# Shaping a Nanobody Against Listeria Lin2157

The target, from the Listeria protein Lin2157: MVKVTYDGVYVLSVKEDVPAAGILHAGDLITEIDGQSFKSSQEFIDYIHSKKVGDTVKIKYKHGNKNEEASIKLTAIDKKGTPGIGITLVDDLEHHHHHH

The starting nanobody (VHH): QVQLVESGGGVVQPGRSLRLSCAASGSISSIIDMGWYRQAPGKQRELVASITIGSGKTNYADSVKGRFTISRDNSKNTMYLQMNSLKPEDTAVYYCYAAAPKNYDGDFALAILYWGQGTQVTVSS

Predicted starting complex, target first:
Amino acid sequence: MVKVTYDGVYVLSVKEDVPAAGILHAGDLITEIDGQSFKSSQEFIDYIHSKKVGDTVKIKYKHGNKNEEASIKLTAIDKKGTPGIGITLVDDLEHHHHHH
Amino acid sequence: QVQLVESGGGVVQPGRSLRLSCAASGSISSIIDMGWYRQAPGKQRELVASITIGSGKTNYADSVKGRFTISRDNSKNTMYLQMNSLKPEDTAVYYCYAAAPKNYDGDFALAILYWGQGTQVTVSS
Repeated sequence: MVKVTYDGVYVLSVKEDVPAAGILHAGDLITEIDGQSFKSSQEFIDYIHSKKVGDTVKIKYKHGNKNEEASIKLTAIDKKGTPGIGITLVDDLEHHHHHH
Repeated sequence: QVQLVESGGGVVQPGRSLRLSCAASGSISSIIDMGWYRQAPGKQRELVASITIGSGKTNYADSVKGRFTISRDNSKNTMYLQMNSLKPEDTAVYYCYAAAPKNYDGDFALAILYWGQGTQVTVSS
């Protein structure tokens, strides 16, 4: 039986020409937003969607072994004006095999 | 569903090269990204390299830039990782992955990952 552990939101890619470009990179792990942790990628996404384009969110993330913080201004990520950071993220990177 | 099969791992001396392959089959038309993660004993899983399907834009971890090259052969549905100037710290299980959109709306959002079984790379003198 494989045990799945939720680590946070992993950044898979970052859109060009968004405020997050050059701040977040593929492989970063986001752990907090506006001082709050979250239990799922959906909670993270829902929080961002409750904001408006032009709002700023403060994130904590791991870049390699370093803990970082940044403020990121939200932009429209689609033609409907949906606020977002402009990243593709993954739900988890599980894959502990059960070894004994 | 997407199936991924890695090959090309092995044991090599420092300074040598290896080429990993990842062959994809199944429902591959939905894939938007492919790449490699690696995990060494006692360390966190780390992104090594990725390539965006379509544009061919690549990404590399800082620790491998200039030494590793990711590429893809569309005609064979196969992705490659050329690993040059290998160091002992490159020792890890290398996993290929493929990403498909979970909530498709035409922009970057949430993805599902499909994984290969992994291939061991050991660099020792």

The site on the target comprised a helix bearing S41, Q42, I45 and H49, strands carrying L12 and I87 to V90, and loops containing I77, D78 and D91. It offered hydrophobic side chains, acidic groups and backbone available for hydrogen bonding.

All structures and binding outcomes described here were computed, not measured. Each trial mutated the best nanobody so far, called the reference, and was judged against it. The first reference was the starting design, which had no reliably predicted position on the target. Numbering is sequential along each chain and follows no antibody scheme.

## Trial 1: K57H/D107L

Given K57H/D107L, the nanobody was predicted to bind worse than the reference. The pair removed a positive charge from CDR2 and a negative one from CDR3. Neither design had a dependable pose, so contacts could not explain the decline.

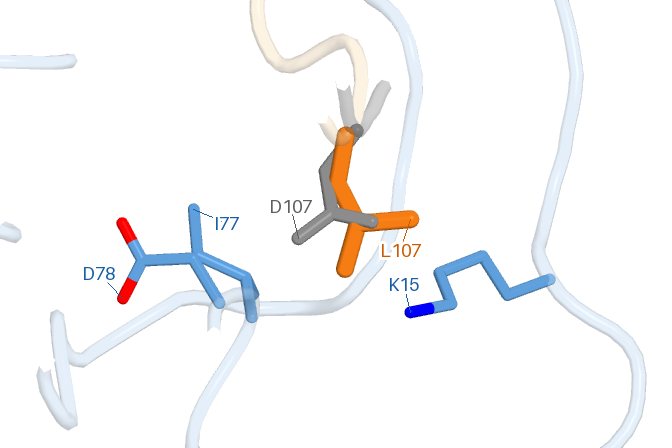
D107L near target K15, I77 and D78, with the old side chain gray, the new one orange and target residues blue. In every panel, a dashed line is a polar contact in that particular model; the text counts only contacts that most of the models share.

## Trial 2: A109P/L113D

In simulations of the complex, the A109P/L113D variant was predicted to bind less favorably than the reference. Proline restricts the backbone and removes its amide hydrogen, while aspartate puts a charge in place of hydrocarbon. Either might have disturbed CDR3, but the pose remained uncertain.

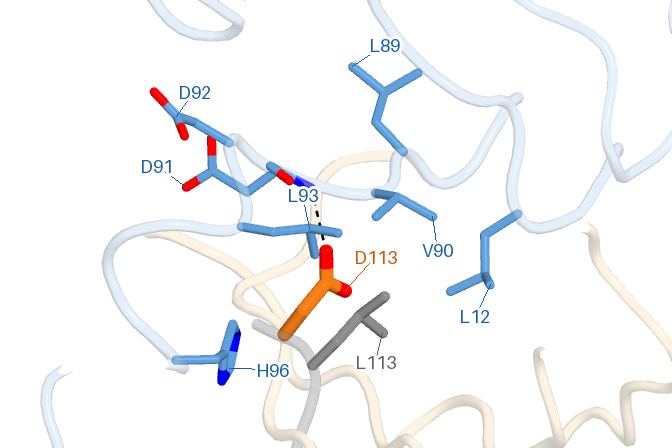
L113D with target L12, V90, D91 and L93.

## Trial 3: A99V/L113F

The model indicated that A99V/L113F weakened the interface. Both mutations enlarged hydrophobic side chains in CDR3, without giving the nanobody a well-defined place on the target.

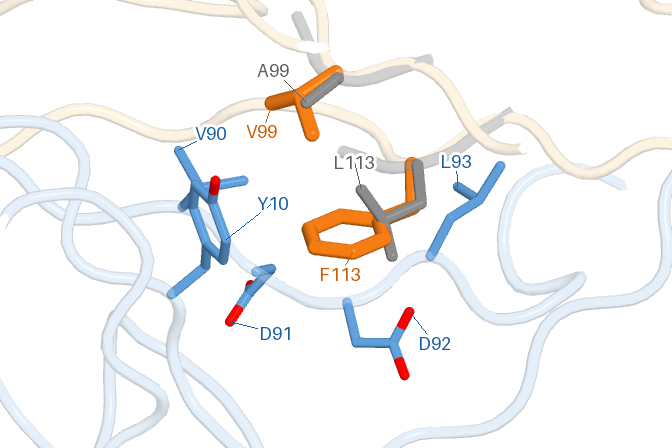
A99V/L113F near target Y10, V90 and L93, with the old binder superposed on the new pose.

## Trial 4: A99F/L110S

For A99F/L110S, the forecast was worse binding. CDR3 gained an aromatic ring at one position and traded leucine for a small hydroxyl side chain at another. No trustworthy contacts were available to separate the effects.

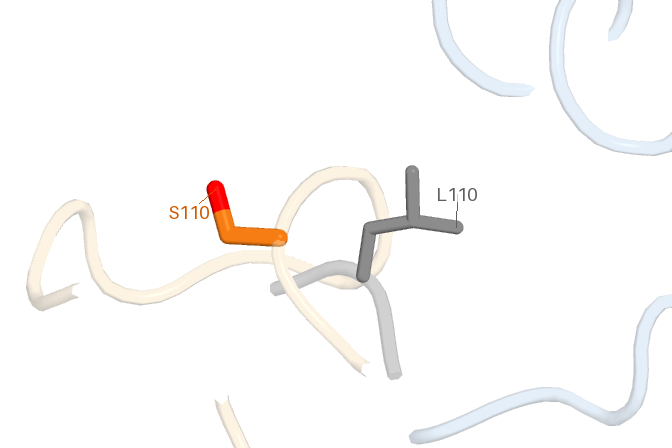
L110S with the old binder superposed on the new pose and no target residue close enough to draw.

## Trial 5: A109S/L113F

The nanobody bearing A109S/L113F was expected to hold the target less well than the reference. Its placement was again unresolved. F113 had now appeared in two unfavorable pairs, which cast suspicion on the ring without isolating it.

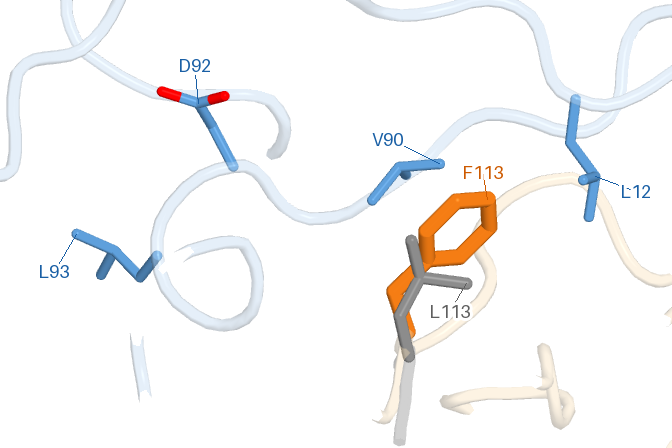
L113F with target L12, V90, D92 and L93.

## Trial 6: F108N/L113N

Following F108N/L113N, computed binding fell below that of the reference. Two hydrophobic CDR3 side chains became small polar amides, but without a settled pose it was unclear whether any packing had been lost.

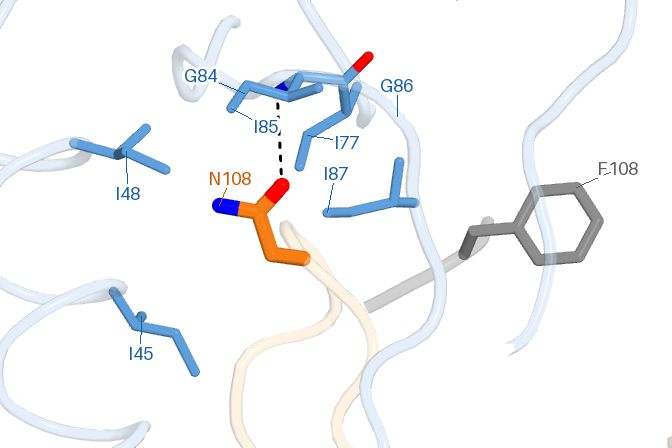
F108N near target I45, I48, I77 and I87, with the old binder superposed on the new pose.

## Trial 7: A109L/A111R

With A109L/A111R, the nanobody was predicted to bind more weakly. Two CDR3 alanines gave way to much larger residues, one hydrophobic and one cationic. Crowding was conceivable, although the geometry was too uncertain to show it.

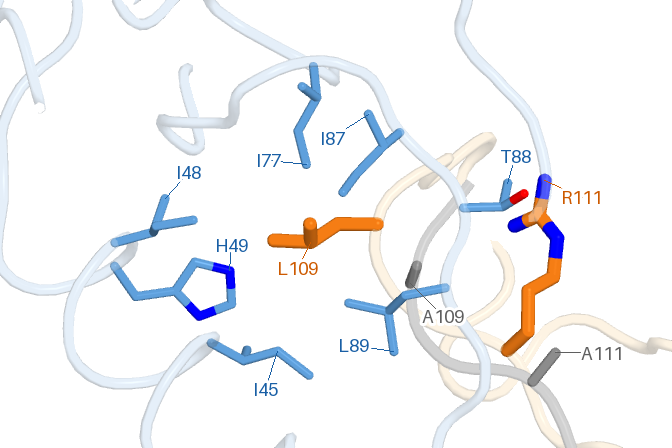
A109L/A111R with target I45, H49, I77 and L89.

## Trial 8: N59L/L110F

In simulation, the N59L/L110F variant was predicted to bind less favorably than the reference. A CDR2 amide became hydrophobic and a CDR3 leucine became aromatic, yet no convincing binding orientation emerged.

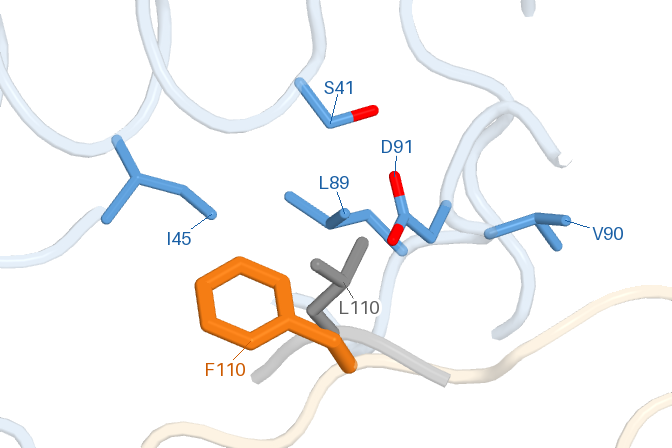
L110F with target S41, I45, L89 and V90.

## Trial 9: N59A/K102H

According to the model, N59A/K102H left the interface about as strong as before. Trimming the CDR2 amide and replacing a CDR3 lysine with the mostly neutral histidine did not define a pose. The starting design remained the reference.

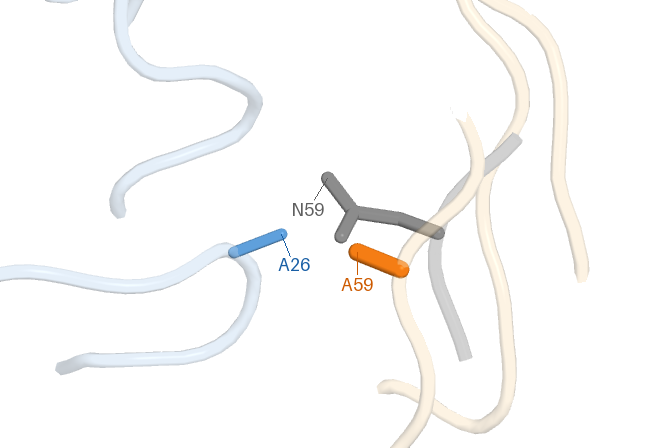
N59A with target A26.

## Trial 10: Y97Q/F108L

The prediction for Y97Q/F108L was poorer binding. Both mutations removed aromatic rings from CDR3, but the complex was too ill-defined to reveal whether either ring had met the target.

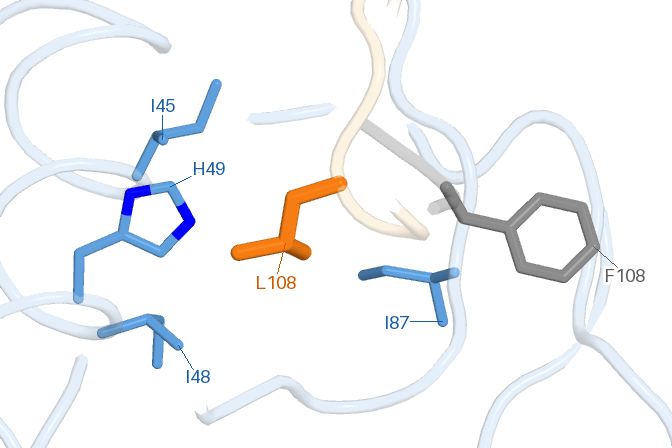
F108L near target I45, I48, H49 and I87, with the old binder superposed on the new pose.

## Trial 11: A99W/D107M

The nanobody carrying A99W/D107M was computed to grip the target less well than the reference, still with no reliable contacts to interpret. Like valine and phenylalanine before it, tryptophan enlarged binder position 99 as part of an unfavorable pair.

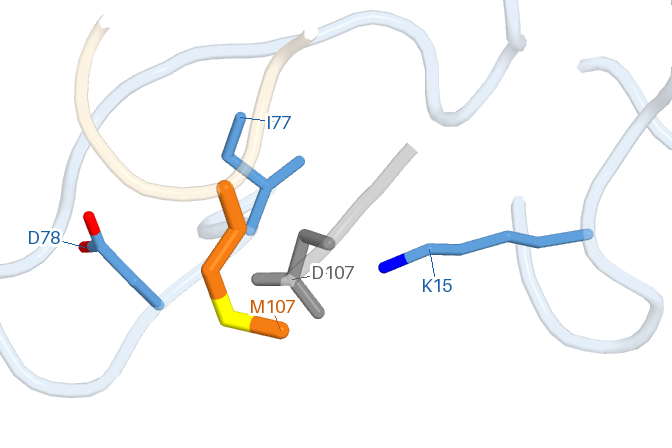
D107M with target K15, I77 and D78.

## Trial 12: Y97F/A109E

After Y97F/A109E, the target was predicted to be bound far better than by the reference, and a credible pose appeared. Binder F97, a tyrosine stripped of its hydroxyl, rested against target L12, a suitable nonpolar partner for the ring.

Binder E109 lay against target I45, H49 and I77 and hydrogen-bonded to that histidine, while its backbone paired with that of target L89. Glutamate plausibly suited this spot because its methylene groups could pass along the isoleucines and bring a polar tip to the histidine. The gain could not be divided between the two mutations, and both were carried into the new reference.

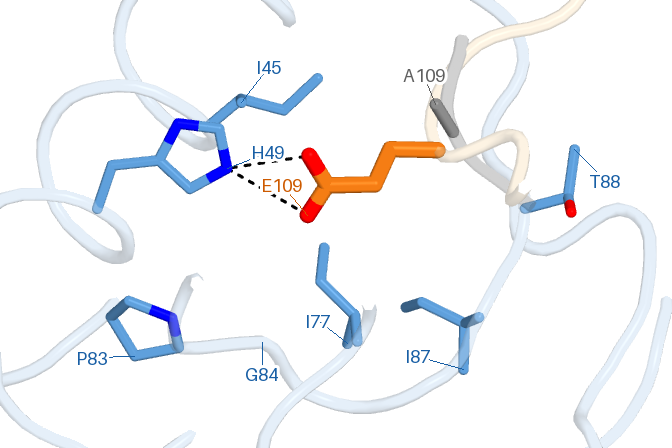
A109E with target I45, H49, I77 and T88.

## Trial 13: F97N/L110T

Given F97N/L110T, the nanobody was expected to bind worse. Binder N97 kept no lasting contact where phenylalanine had covered target L12. Binder L110 had nestled against target S41, I45, L89 and V90, whereas threonine only grazed target S41, I45, T88 and L89.

Both smaller, more polar residues thus seemed to surrender hydrophobic packing. New contacts from binder A99, D107 and L113 to target L12, D78 and L93, respectively, did not compensate, and the reference stood.

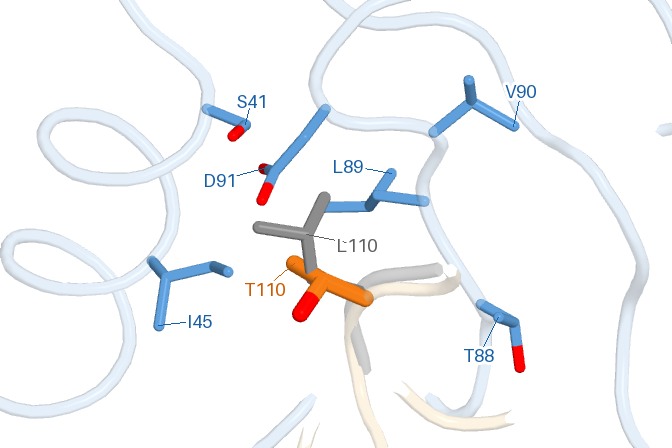
L110T with target S41, I45, T88 and L89.

## Trial 14: D107R/L110I

In the simulated complex, the D107R/L110I variant was predicted to bind more favorably than the reference. Binder D107 had contacted only target I77. Arginine kept that contact, extended to target D78 and T82, and formed a salt bridge with the aspartate. A long cationic side chain probably matched this acidic loop better than a short anionic one.

Binder I110 stayed against target S41 and I45 but exchanged target L89 and V90 for Q42 on the helix. Binder E109 lost its packing against target H49 while keeping the hydrogen bond. The salt bridge was an attractive explanation, though it was not tested alone. Both mutations joined the reference.

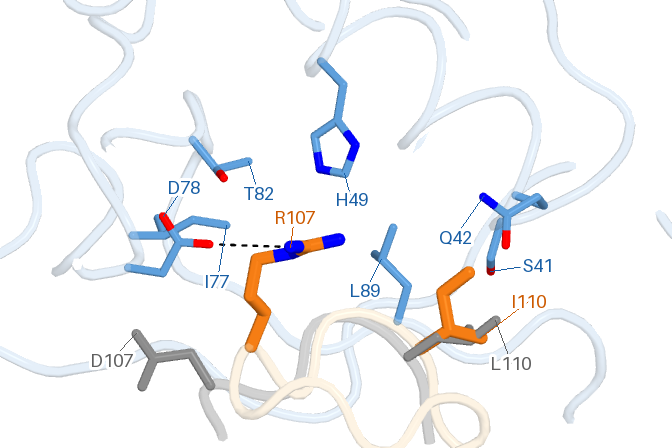
D107R/L110I with target S41, Q42, I77, D78 and T82.

## Trial 15: R107I/E109D

The model indicated that R107I/E109D greatly weakened the interface. Binder I107 merely brushed target I77, giving up the salt bridge to target D78 and the contact with target T82. Binder D109 kept the backbone bond to target L89 but lost the packing against target I45 and I77 and the hydrogen bond to target H49.

Aspartate has the charge of glutamate with one methylene fewer, so the contacts at position 109 appeared to depend on reach. Neither mutation was kept.

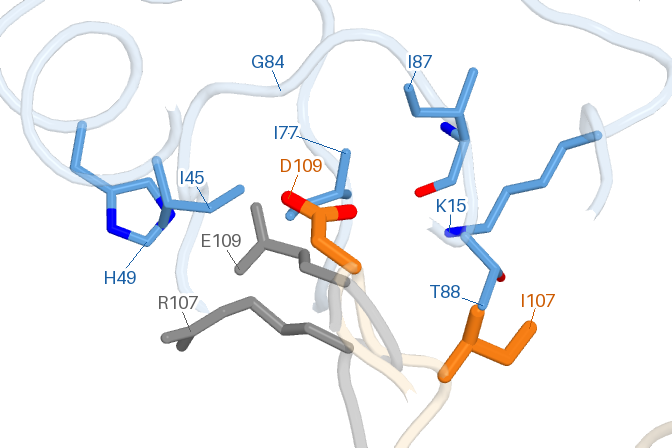
R107I/E109D with target K15, I45, H49 and I77.

## Trial 16: M34I/F108R

For M34I/F108R, the forecast was far better binding. Contacts at the mutated positions did not explain it. Neither methionine nor isoleucine at CDR1 position 34 touched the target consistently, and binder R108 made the same backbone hydrogen bond to target T88 as phenylalanine had.

The differences lay elsewhere. Binder K102 now met target D91 in a salt bridge, and binder E109 regained its packing against target H49. One or both mutations may have adjusted how CDR3 sat, and added positive charge may have suited the acidic surface. The variant became the reference.

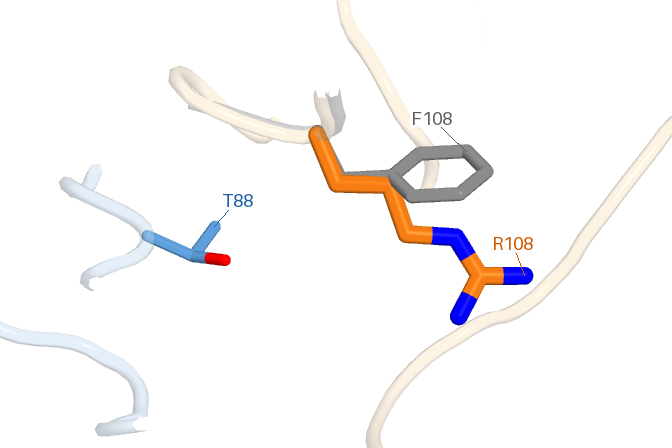
F108R with target T88.

## Trial 17: E109A/I112F

The nanobody bearing E109A/I112F was predicted to hold the target far less well than the reference. Binder A109 retained the backbone bond to target L89 and the contact with target I45, but no longer reached target H49 or I77. Binder position 112 only skimmed target D91, whether as isoleucine or phenylalanine.

Binder R107 picked up a hydrogen bond to target H49 and lost its packing against target I77, a rearrangement that did not rescue the design. The contacts pointed to the missing glutamate as the likelier cause, although a cost from F112 could not be excluded. The reference was unchanged.

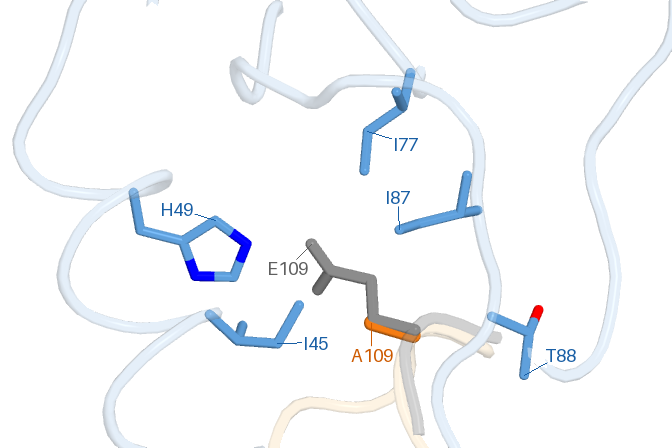
E109A with target I45, H49 and I77.

## The final design

The best design was that of trial 16, which carried M34I/Y97F/D107R/F108R/A109E/L110I. It had a confidently modelled interface and was predicted to bind far better than the starting nanobody.

Its sequence: QVQLVESGGGVVQPGRSLRLSCAASGSISSIIDIGWYRQAPGKQRELVASITIGSGKTNYADSVKGRFTISRDNSKNTMYLQMNSLKPEDTAVYYCFAAAPKNYDGRREIAILYWGQGTQVTVSS

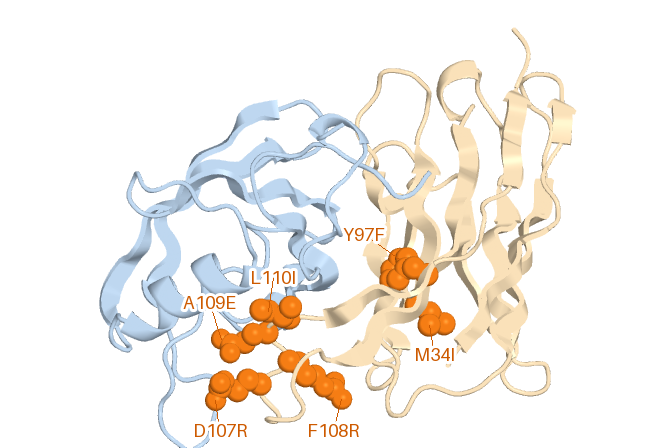
The whole final complex, with the target pale blue, the binder pale orange and side chains that differ from the start as orange spheres.

## What the target wanted from a binder

The predictions favored a CDR3 that ran along the target's strand, with the backbone of binder residues 108, 109 and 111 hydrogen-bonded to target T88, L89 and D91. From that footing, they favored glutamate at binder position 109, long enough to lie against target I45 and I77 and bond to target H49. They also favored an aliphatic residue at binder position 110 against the helix, and phenylalanine at binder position 97 over target L12.

Long cationic side chains at binder positions 107 and 102 complemented target D78 and D91. Binder I34 and R108 were favored as a pair, apparently for indirect reasons. Outside CDR3, binder D33 met target L12, binder L47 and N59 met target A26, binder K57 met target E16, and binder D62 hydrogen-bonded to target H63.

The predictions disfavored binders with a shorter side chain at 109, a hydrophobic one at 107, an amide at 97, or a small polar or aromatic one at 110. Enlarging A99 or replacing L113 also fared poorly, though only in designs without a settled pose. Because every mutation was tried with a partner, these preferences remained inferences from recurring outcomes and modelled contacts.